# Mutating a nanobody against a Chromatiales DUF3303 protein

The target is a DUF3303 domain-containing protein from Chromatiales.

Target sequence: MKYLITISSRIGTEVPKPNDPPKLFAAVQAWNQLGLDEGRFDCVYGFSAGRGGVSIVNADSHEDLMRILRSSPMYHFANYDIQSLCDINTFWDIHLEAIS

Starting binder, a nanobody numbered sequentially along its chain: EVKLVESGGGLVQPGGSLRLSCAASGSTYPLVPMGWYRQTPGKQRDLVADIYFEVLENYGDSVKGRFTISRDNTKNTVYLQMNSLKPEDTAVYYCYGFDSRSRDYWGQGTQVTVSS

Structure prediction before any mutation:
Amino acid sequence: MKYLITISSRIGTEVPKPNDPPKLFAAVQAWNQLGLDEGRFDCVYGFSAGRGGVSIVNADSHEDLMRILRSSPMYHFANYDIQSLCDINTFWDIHLEAIS
Amino acid sequence: EVKLVESGGGLVQPGGSLRLSCAASGSTYPLVPMGWYRQTPGKQRDLVADIYFEVLENYGDSVKGRFTISRDNTKNTVYLQMNSLKPEDTAVYYCYGFDSRSRDYWGQGTQVTVSS
């Protein structure tokens, strides 16, 4: 199953500050690359204006998605917006069936 | 099959030091994070330290400043240097690793005993 994940950073708000931001950010970069290399993420992009990003995540269930997100070094410093995705061709096949 | 093998536990006097090692095998991708939990009888496992790659370390409050975690990704091995040991550090120490496929792996545990 595919999920659209929009990530917003909570750093600089009411949450505890990270102890070592350069090490945190380097770990997040490596974690993202590991996910790309193993096919867990289809893509990962940061917002050009900063403070967040977006990815498409492959997970077997909602619970599997929760475990994937929790494994991120950024988990305690991020908010997640989650949308489930379907295949676009299947989407149109279903709509075409309804009008035939 | 993923396996975690701990070594380095034992008996030490208060104020002493021990170094624990944990080697991971059987994983296609690195386990991230890797680290150590400890448990005394009748209590839940507590996080001692974990490390993301070779870079980001996290520590439990009771060990901060006394324990240091490190990782050699080329050997897929984590180390825990335990200094200034106290009787309350007496526990079974479990190596822990997280698979990117959302699986927890645990070692068999190694006993650390701090007593005079």

All structures and binding outcomes here are computational predictions, and none comes from an assay.

## R101Y

Carrying R101Y, the binder is predicted to be impaired in binding relative to the starting design, which remains the current lead. Arg101, in the binder's CDR3 loop, only grazes target Glu38. With a rigid aromatic ring replacing its flexible, positive side chain, the candidate has no reliable pose, so contacts cannot explain the loss.

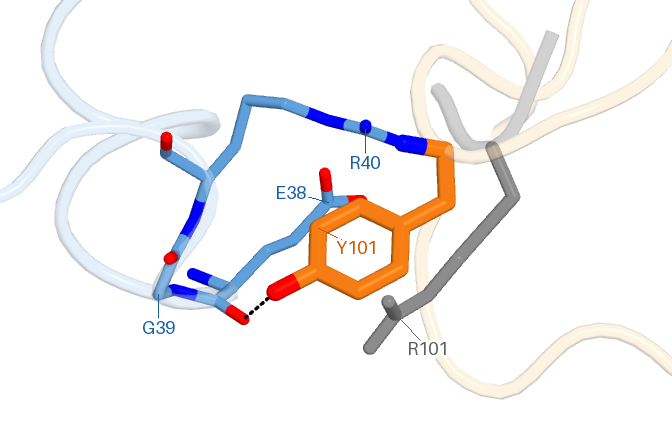
R101Y near target Glu38, Gly39 and Arg40, with the old side chain gray, the new one orange and the target's residues blue. Throughout, dashed lines are the polar contacts of just the one model drawn; the text counts only contacts that most of the models share.

## V55I/S102G

The binder with V55I/S102G should bind more avidly than the current lead, and takes its place. In CDR2, Val55 hardly reached target Lys23, whereas the longer Ile55 rests against Lys23, Ala26 and Ala27. In CDR3, Ser102 had no stable contact, and Gly102 brushes target Arg67 and Ile68.

Binder Glu57 also gains a salt bridge to Lys23, while binder Tyr52 loses its hydrogen bond to the backbone of target Ser71. Fuller nonpolar packing on the helix is a plausible benefit, though neither mutation is tested alone.

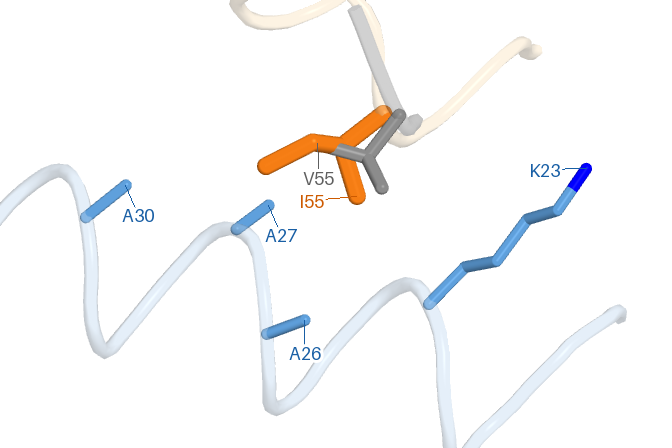
V55I beside target Lys23, Ala26, Ala27 and Ala30.

## I55M

Following I55M, the target is expected to be bound worse than by the current lead. Methionine keeps the contacts with target Ala26 and Ala27 but loses Lys23. Isoleucine's branched, less mobile shape may fit this helix surface better, so Ile55 stays.

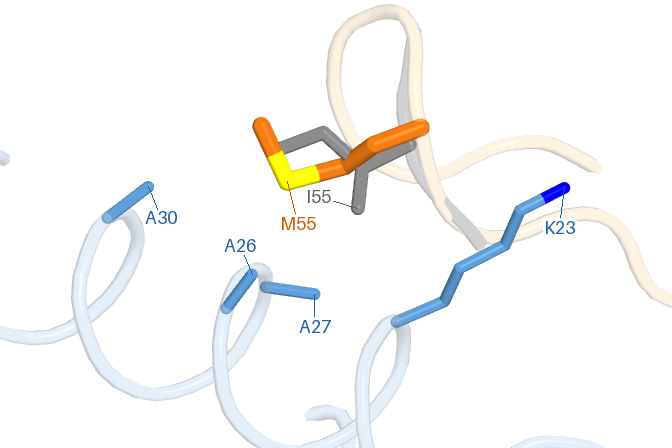
I55M beside target Lys23, Ala26, Ala27 and Ala30.

## G102E

With G102E, predicted binding is essentially unchanged, and the current lead stays. Glu102 gives up glycine's faint contact with target Arg67 and Ile68, and its negative charge finds no lasting partner. Elsewhere, binder Val32 gains contact with target Leu34, and binder Tyr52 regains its hydrogen bond and packing with Ser71. Recovered contacts evidently do not guarantee a better outcome.

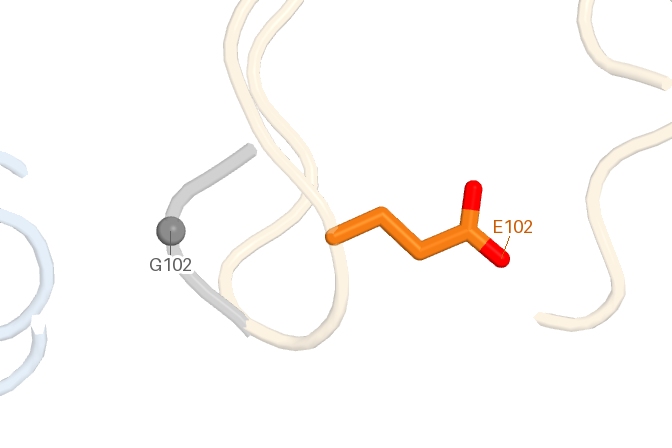
G102E, with the old binder laid onto the new pose and no target residue close enough to draw.

## G102H

The G102H candidate should bind more avidly than the current lead, and replaces it. His102, like glutamate, makes no stable target contact. Binder Tyr52 recovers its hydrogen bond to target Ser71 and packs against Ser71 and Ser72, while binder Ser100 loses a backbone hydrogen bond to target Arg40.

The benefit may come indirectly, through loop shape. Glutamate also restored the Tyr52 bond, however, so the contacts do not fully explain histidine's advantage.

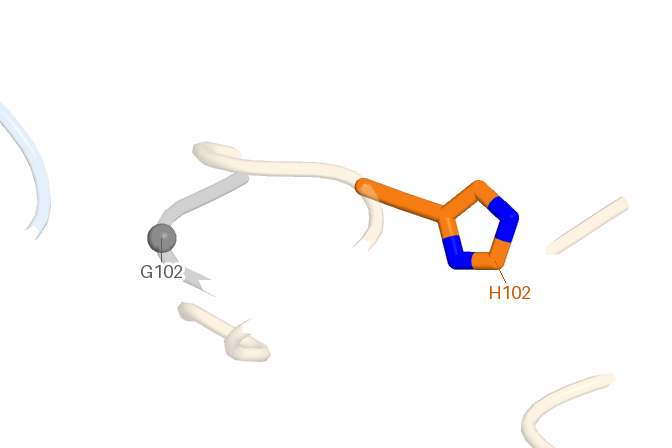
G102H, with the old binder laid onto the new pose and no target residue near enough to show.

## V32I/F53L

After V32I/F53L, the target is expected to be bound far worse than by the current lead. In CDR2, Phe53 spans target Ala30, Trp31 and Leu34, but Leu53 reaches only Ala30. In CDR1, residue 32 trades Leu34 for Trp31.

Binder Tyr52 loses hold of target Ser71 and Ser72, and binder Arg101 comes close to the like-charged target Arg40, although binder Tyr29 gains packing on Glu38. Leucine may be too small for this hydrophobic patch, but either mutation could contribute. Neither is kept.

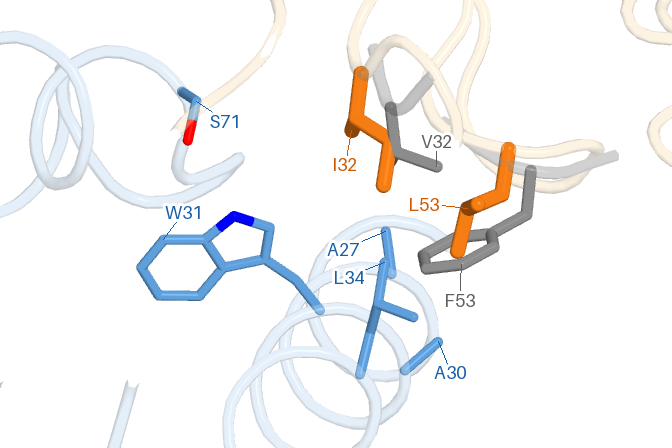
V32I/F53L near target Ala30, Trp31 and Leu34.

## Y52W

Carrying Y52W, the binder is predicted to be impaired relative to the current lead. Tryptophan in this CDR2 position still hydrogen-bonds to the backbone of target Ser71 and lies against Ser72 and Pro73, but no longer packs on Ser71. The bulkier ring may sit less comfortably on this target loop, and Tyr52 stays.

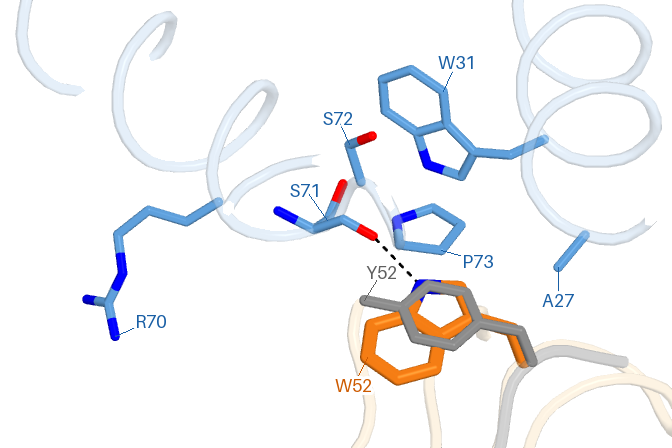
Y52W beside target Ser71, Ser72 and Pro73.

## Y52L/L56I

The binder with Y52L/L56I should bind far less avidly than the current lead, and is set aside. Leu52 lacks the ring and hydroxyl that tyrosine offers target Ser71, Ser72 and Pro73. Ile56 moves the branch point of a CDR2 side chain that lay against target Lys23, Leu24 and Ala27. No dependable pose emerges, and the two effects cannot be separated.

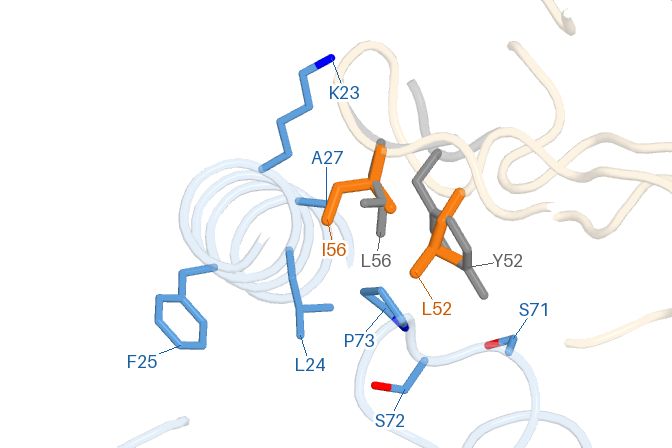
Y52L/L56I laid onto the earlier design's pose, near target Lys23, Leu24, Ala27, Ser71, Ser72 and Pro73.

## Y52R

Following Y52R, the target is expected to be bound much worse than by the current lead. Tyrosine's fit against target Ser71, Ser72 and Pro73 gives way to an uncertain pose. Arginine can donate hydrogen bonds too, but a flexible, charged chain is probably a poor substitute for a neutral ring here. Tyr52 is retained.

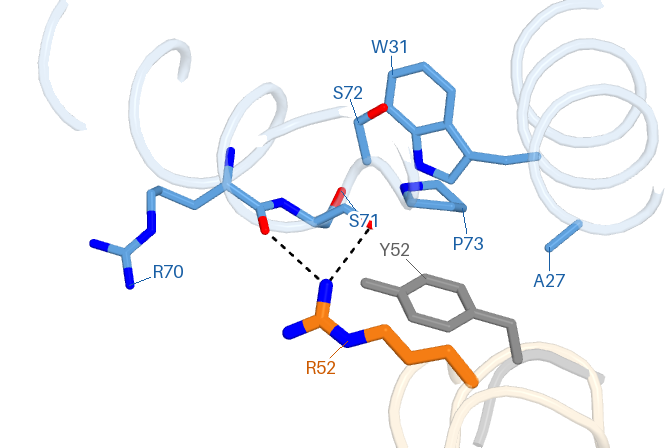
Y52R near target Trp31, Ser71, Ser72 and Pro73.

## L56F/R103N

With L56F/R103N, predicted binding is severely impaired relative to the current lead. Phe56 keeps leucine's contacts with target Lys23 and Leu24 but loses Ala27, and neighboring binder Glu57 loses its salt bridge to Lys23. CDR3 residue 103 has no stable contact as either arginine or asparagine. This suggests a poorly fitting ring at 56, though an indirect effect of R103N remains possible. Both are dropped.

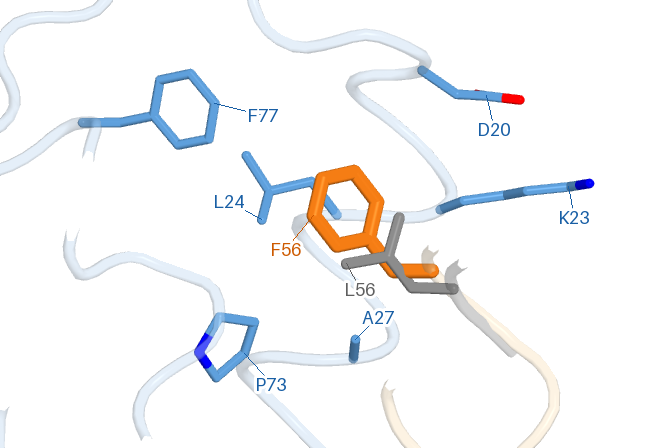
L56F beside target Lys23, Leu24 and Ala27.

## Y29R/R103D

The Y29R/R103D candidate should bind less avidly than the current lead, and is not kept. In CDR1, Tyr29 only skimmed target Glu38, while Arg29 packs against it. Asp103 forms a salt bridge with target Arg67, where Arg103 had no steady partner.

Both changes look complementary in charge, so the contacts do not explain the loss. In general, exposed charges give up favorable interactions with water when they pair, and may gain little overall.

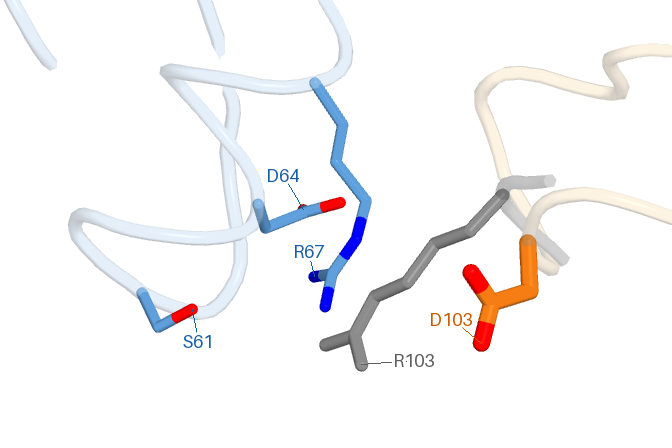
R103D near target Ser61, Asp64 and Arg67.

## F53V/S100N

After F53V/S100N, the target is expected to be bound far worse than by the current lead, which stays. Valine is much smaller than the ring that covered target Ala30, Trp31 and Leu34. Asparagine enlarges a CDR3 serine that lightly touched target Glu38 and Arg40. The pose is unreliable, and although the result fits a need for bulk at 53, S100N may share the responsibility.

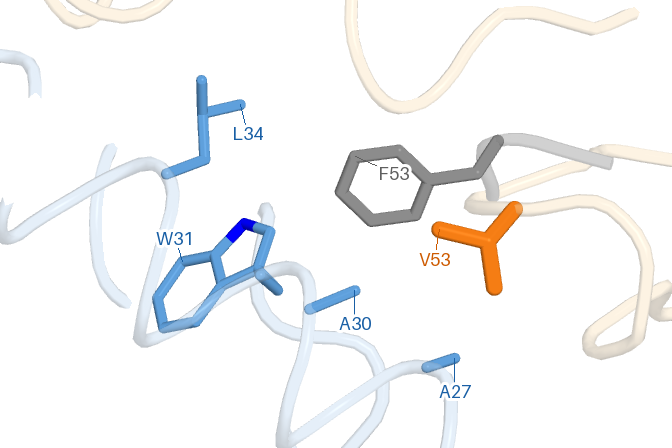
F53V laid onto the earlier design's pose, near target Ala30, Trp31 and Leu34.

## F98L

Carrying F98L, the binder is predicted to be impaired relative to the current lead. In CDR3, Phe98 lies against target Arg67 and Ser71, whereas Leu98 makes no lasting contact and the pose shifts.

Binder Tyr29 gains packing on target Leu34 and Glu38, and the backbone of binder Ser100 hydrogen-bonds to Ser71, but binder Tyr52 loses its grip on Ser71 and Ser72. A flat ring suits an arginine side chain and probably helps position the whole binder. Phe98 stays.

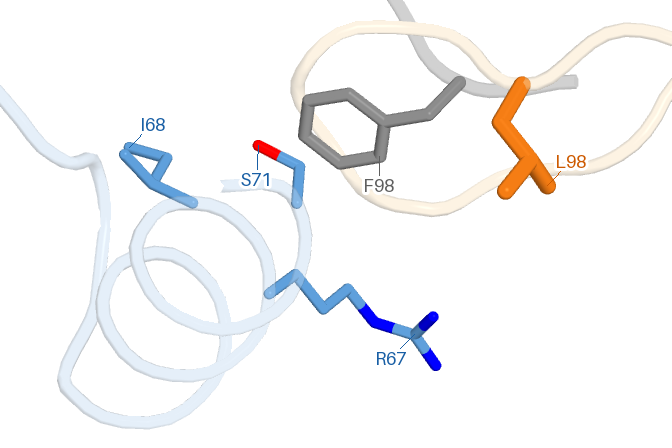
F98L near target Arg67, Ile68 and Ser71.

## L56D

The binder with L56D should bind far less avidly than the current lead, and is discarded. Leu56 covers target Leu24, Ala27 and part of Lys23, while the aspartate candidate has no trustworthy pose. Despite the nearby lysine, this site appears to need nonpolar packing, which a short, charged side chain cannot supply.

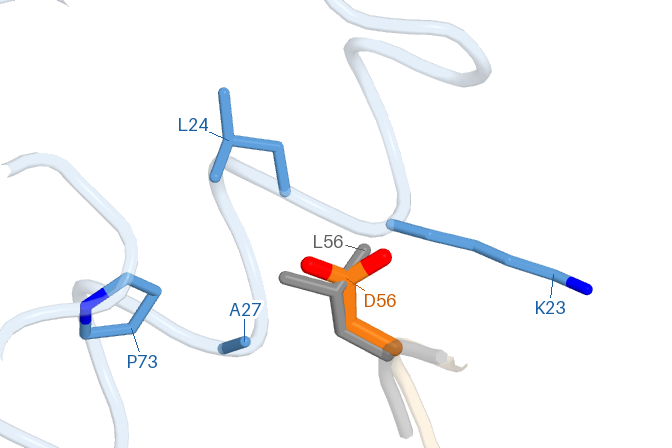
L56D near target Lys23, Leu24 and Ala27.

## V32M/R101Y

Following V32M/R101Y, the target is expected to be bound worse than by the current lead. Met32 loses valine's contact with target Leu34. Tyr101 packs against target Arg40, where Arg101 had no stable contact, and binder Tyr29 gains packing on Glu38.

Meanwhile, binder Tyr52 loses its hydrogen bond and packing with target Ser71, and binder Asp104 loses a salt bridge to target Arg70. These losses may outweigh the gains, but cannot be assigned to one mutation. The pair is dropped.

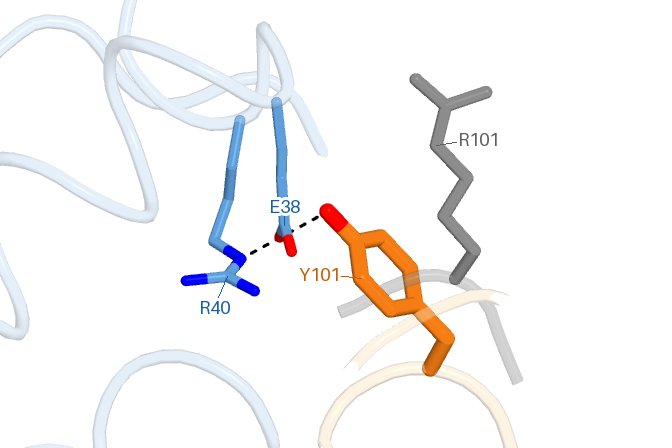
R101Y, from the V32M/R101Y candidate, beside target Glu38 and Arg40.

## Y52F/F53L

With Y52F/F53L, predicted binding is greatly impaired, and the current lead stays. Lacking a hydroxyl, Phe52 cannot hydrogen-bond to target Ser71, and instead lies against Ala27, Trp31 and Pro73. Leu53 keeps Leu34 but loses Ala30 and Trp31.

Binder Tyr29 and Arg101 gain packing on target Glu38 and Arg40 respectively, while binder Asp104 loses its bridge to Arg70. Both CDR2 mutations plausibly hurt, though neither is isolated.

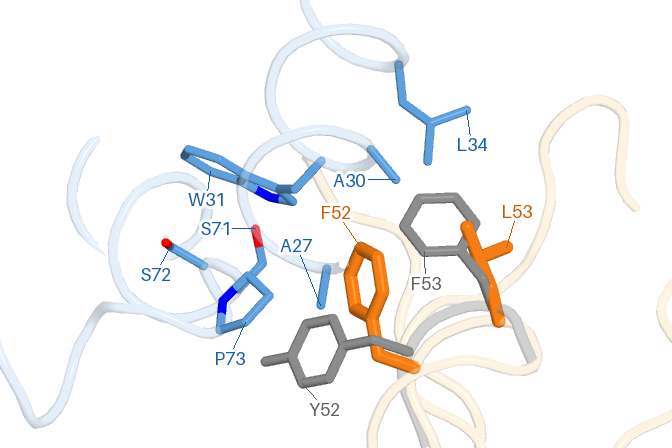
Y52F/F53L near target Ala27, Ala30, Trp31, Leu34, Ser71 and Pro73.

## R101Y/R103F

The R101Y/R103F candidate should bind more avidly than the current lead, and succeeds it. Neither arginine had a stable target contact. Tyr101 now hydrogen-bonds to the backbone of target Glu38 and packs against Glu38 and Arg40, while Phe103 rests on target Asp64 and Arg67. Binder Tyr29 gains packing on Glu38, and binder Ser100 regains its backbone hydrogen bond to Arg40, though binder Tyr52 loses packing on Ser71.

Neutral rings may suit this arginine-rich surface because they pack against it without repulsion. Yet R101Y fared worse alone in the starting design and alongside V32M, so any benefit from it seems to depend on context. R103F is not tested alone.

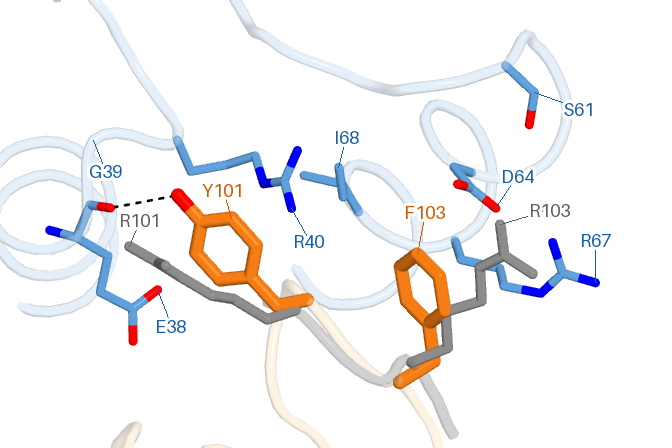
R101Y/R103F near target Glu38, Arg40, Asp64 and Arg67.

## The resulting design

The best design overall carries V55I/R101Y/G102H/R103F, with Gly102 having replaced the original serine along the way. It is predicted to bind far better than the starting design, with moderate confidence in the modelled interface.

Final sequence: EVKLVESGGGLVQPGGSLRLSCAASGSTYPLVPMGWYRQTPGKQRDLVADIYFEILENYGDSVKGRFTISRDNTKNTVYLQMNSLKPEDTAVYYCYGFDSYHFDYWGQGTQVTVSS

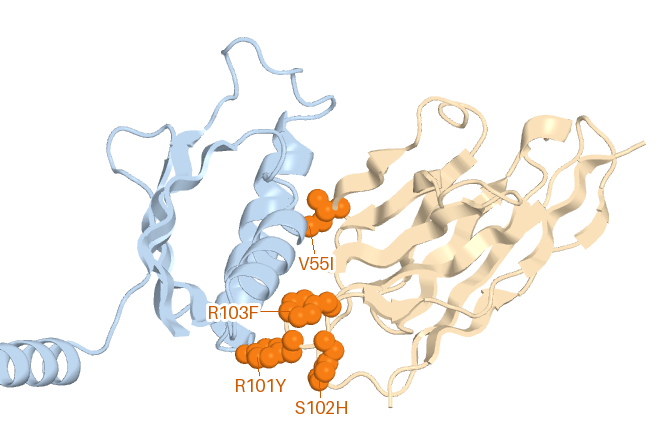
The final complex, with the target pale blue, the binder pale orange and side chains that differ from the start as orange spheres.

## What this target wants from a binder

The predictions favor a closely fitted, largely hydrophobic CDR2. Binder Tyr52 supplies a ring against target Ser72 and Pro73 and a hydrogen bond to the Ser71 backbone, and Phe53 covers Ala30, Trp31 and Leu34. Branched aliphatic side chains, Ile55 and Leu56, suit the helix from Lys23 to Ala27, with binder Glu57 pairing with Lys23. In CDR1, Pro30 and the compact Val32 meet target Leu34, and Tyr29 meets Glu38.

In CDR3, the predictions favor aromatic rings against the target's arginines: Phe98 at Arg67, and Tyr101 and Phe103 together at Arg40 and Arg67. The small, polar Ser100 adds hydrogen bonds to target Glu38 and Arg40. Histidine is preferred at 102, apparently for indirect reasons.

The predictions disfavor charge at binder positions 52 and 56, tryptophan at 52, methionine at 55 and leucine at 98. Shrinking Phe53, enlarging Val32 and reshaping Leu56 also look unfavorable, although that evidence comes only from paired mutations. A new salt bridge alone is no assurance of better predicted binding.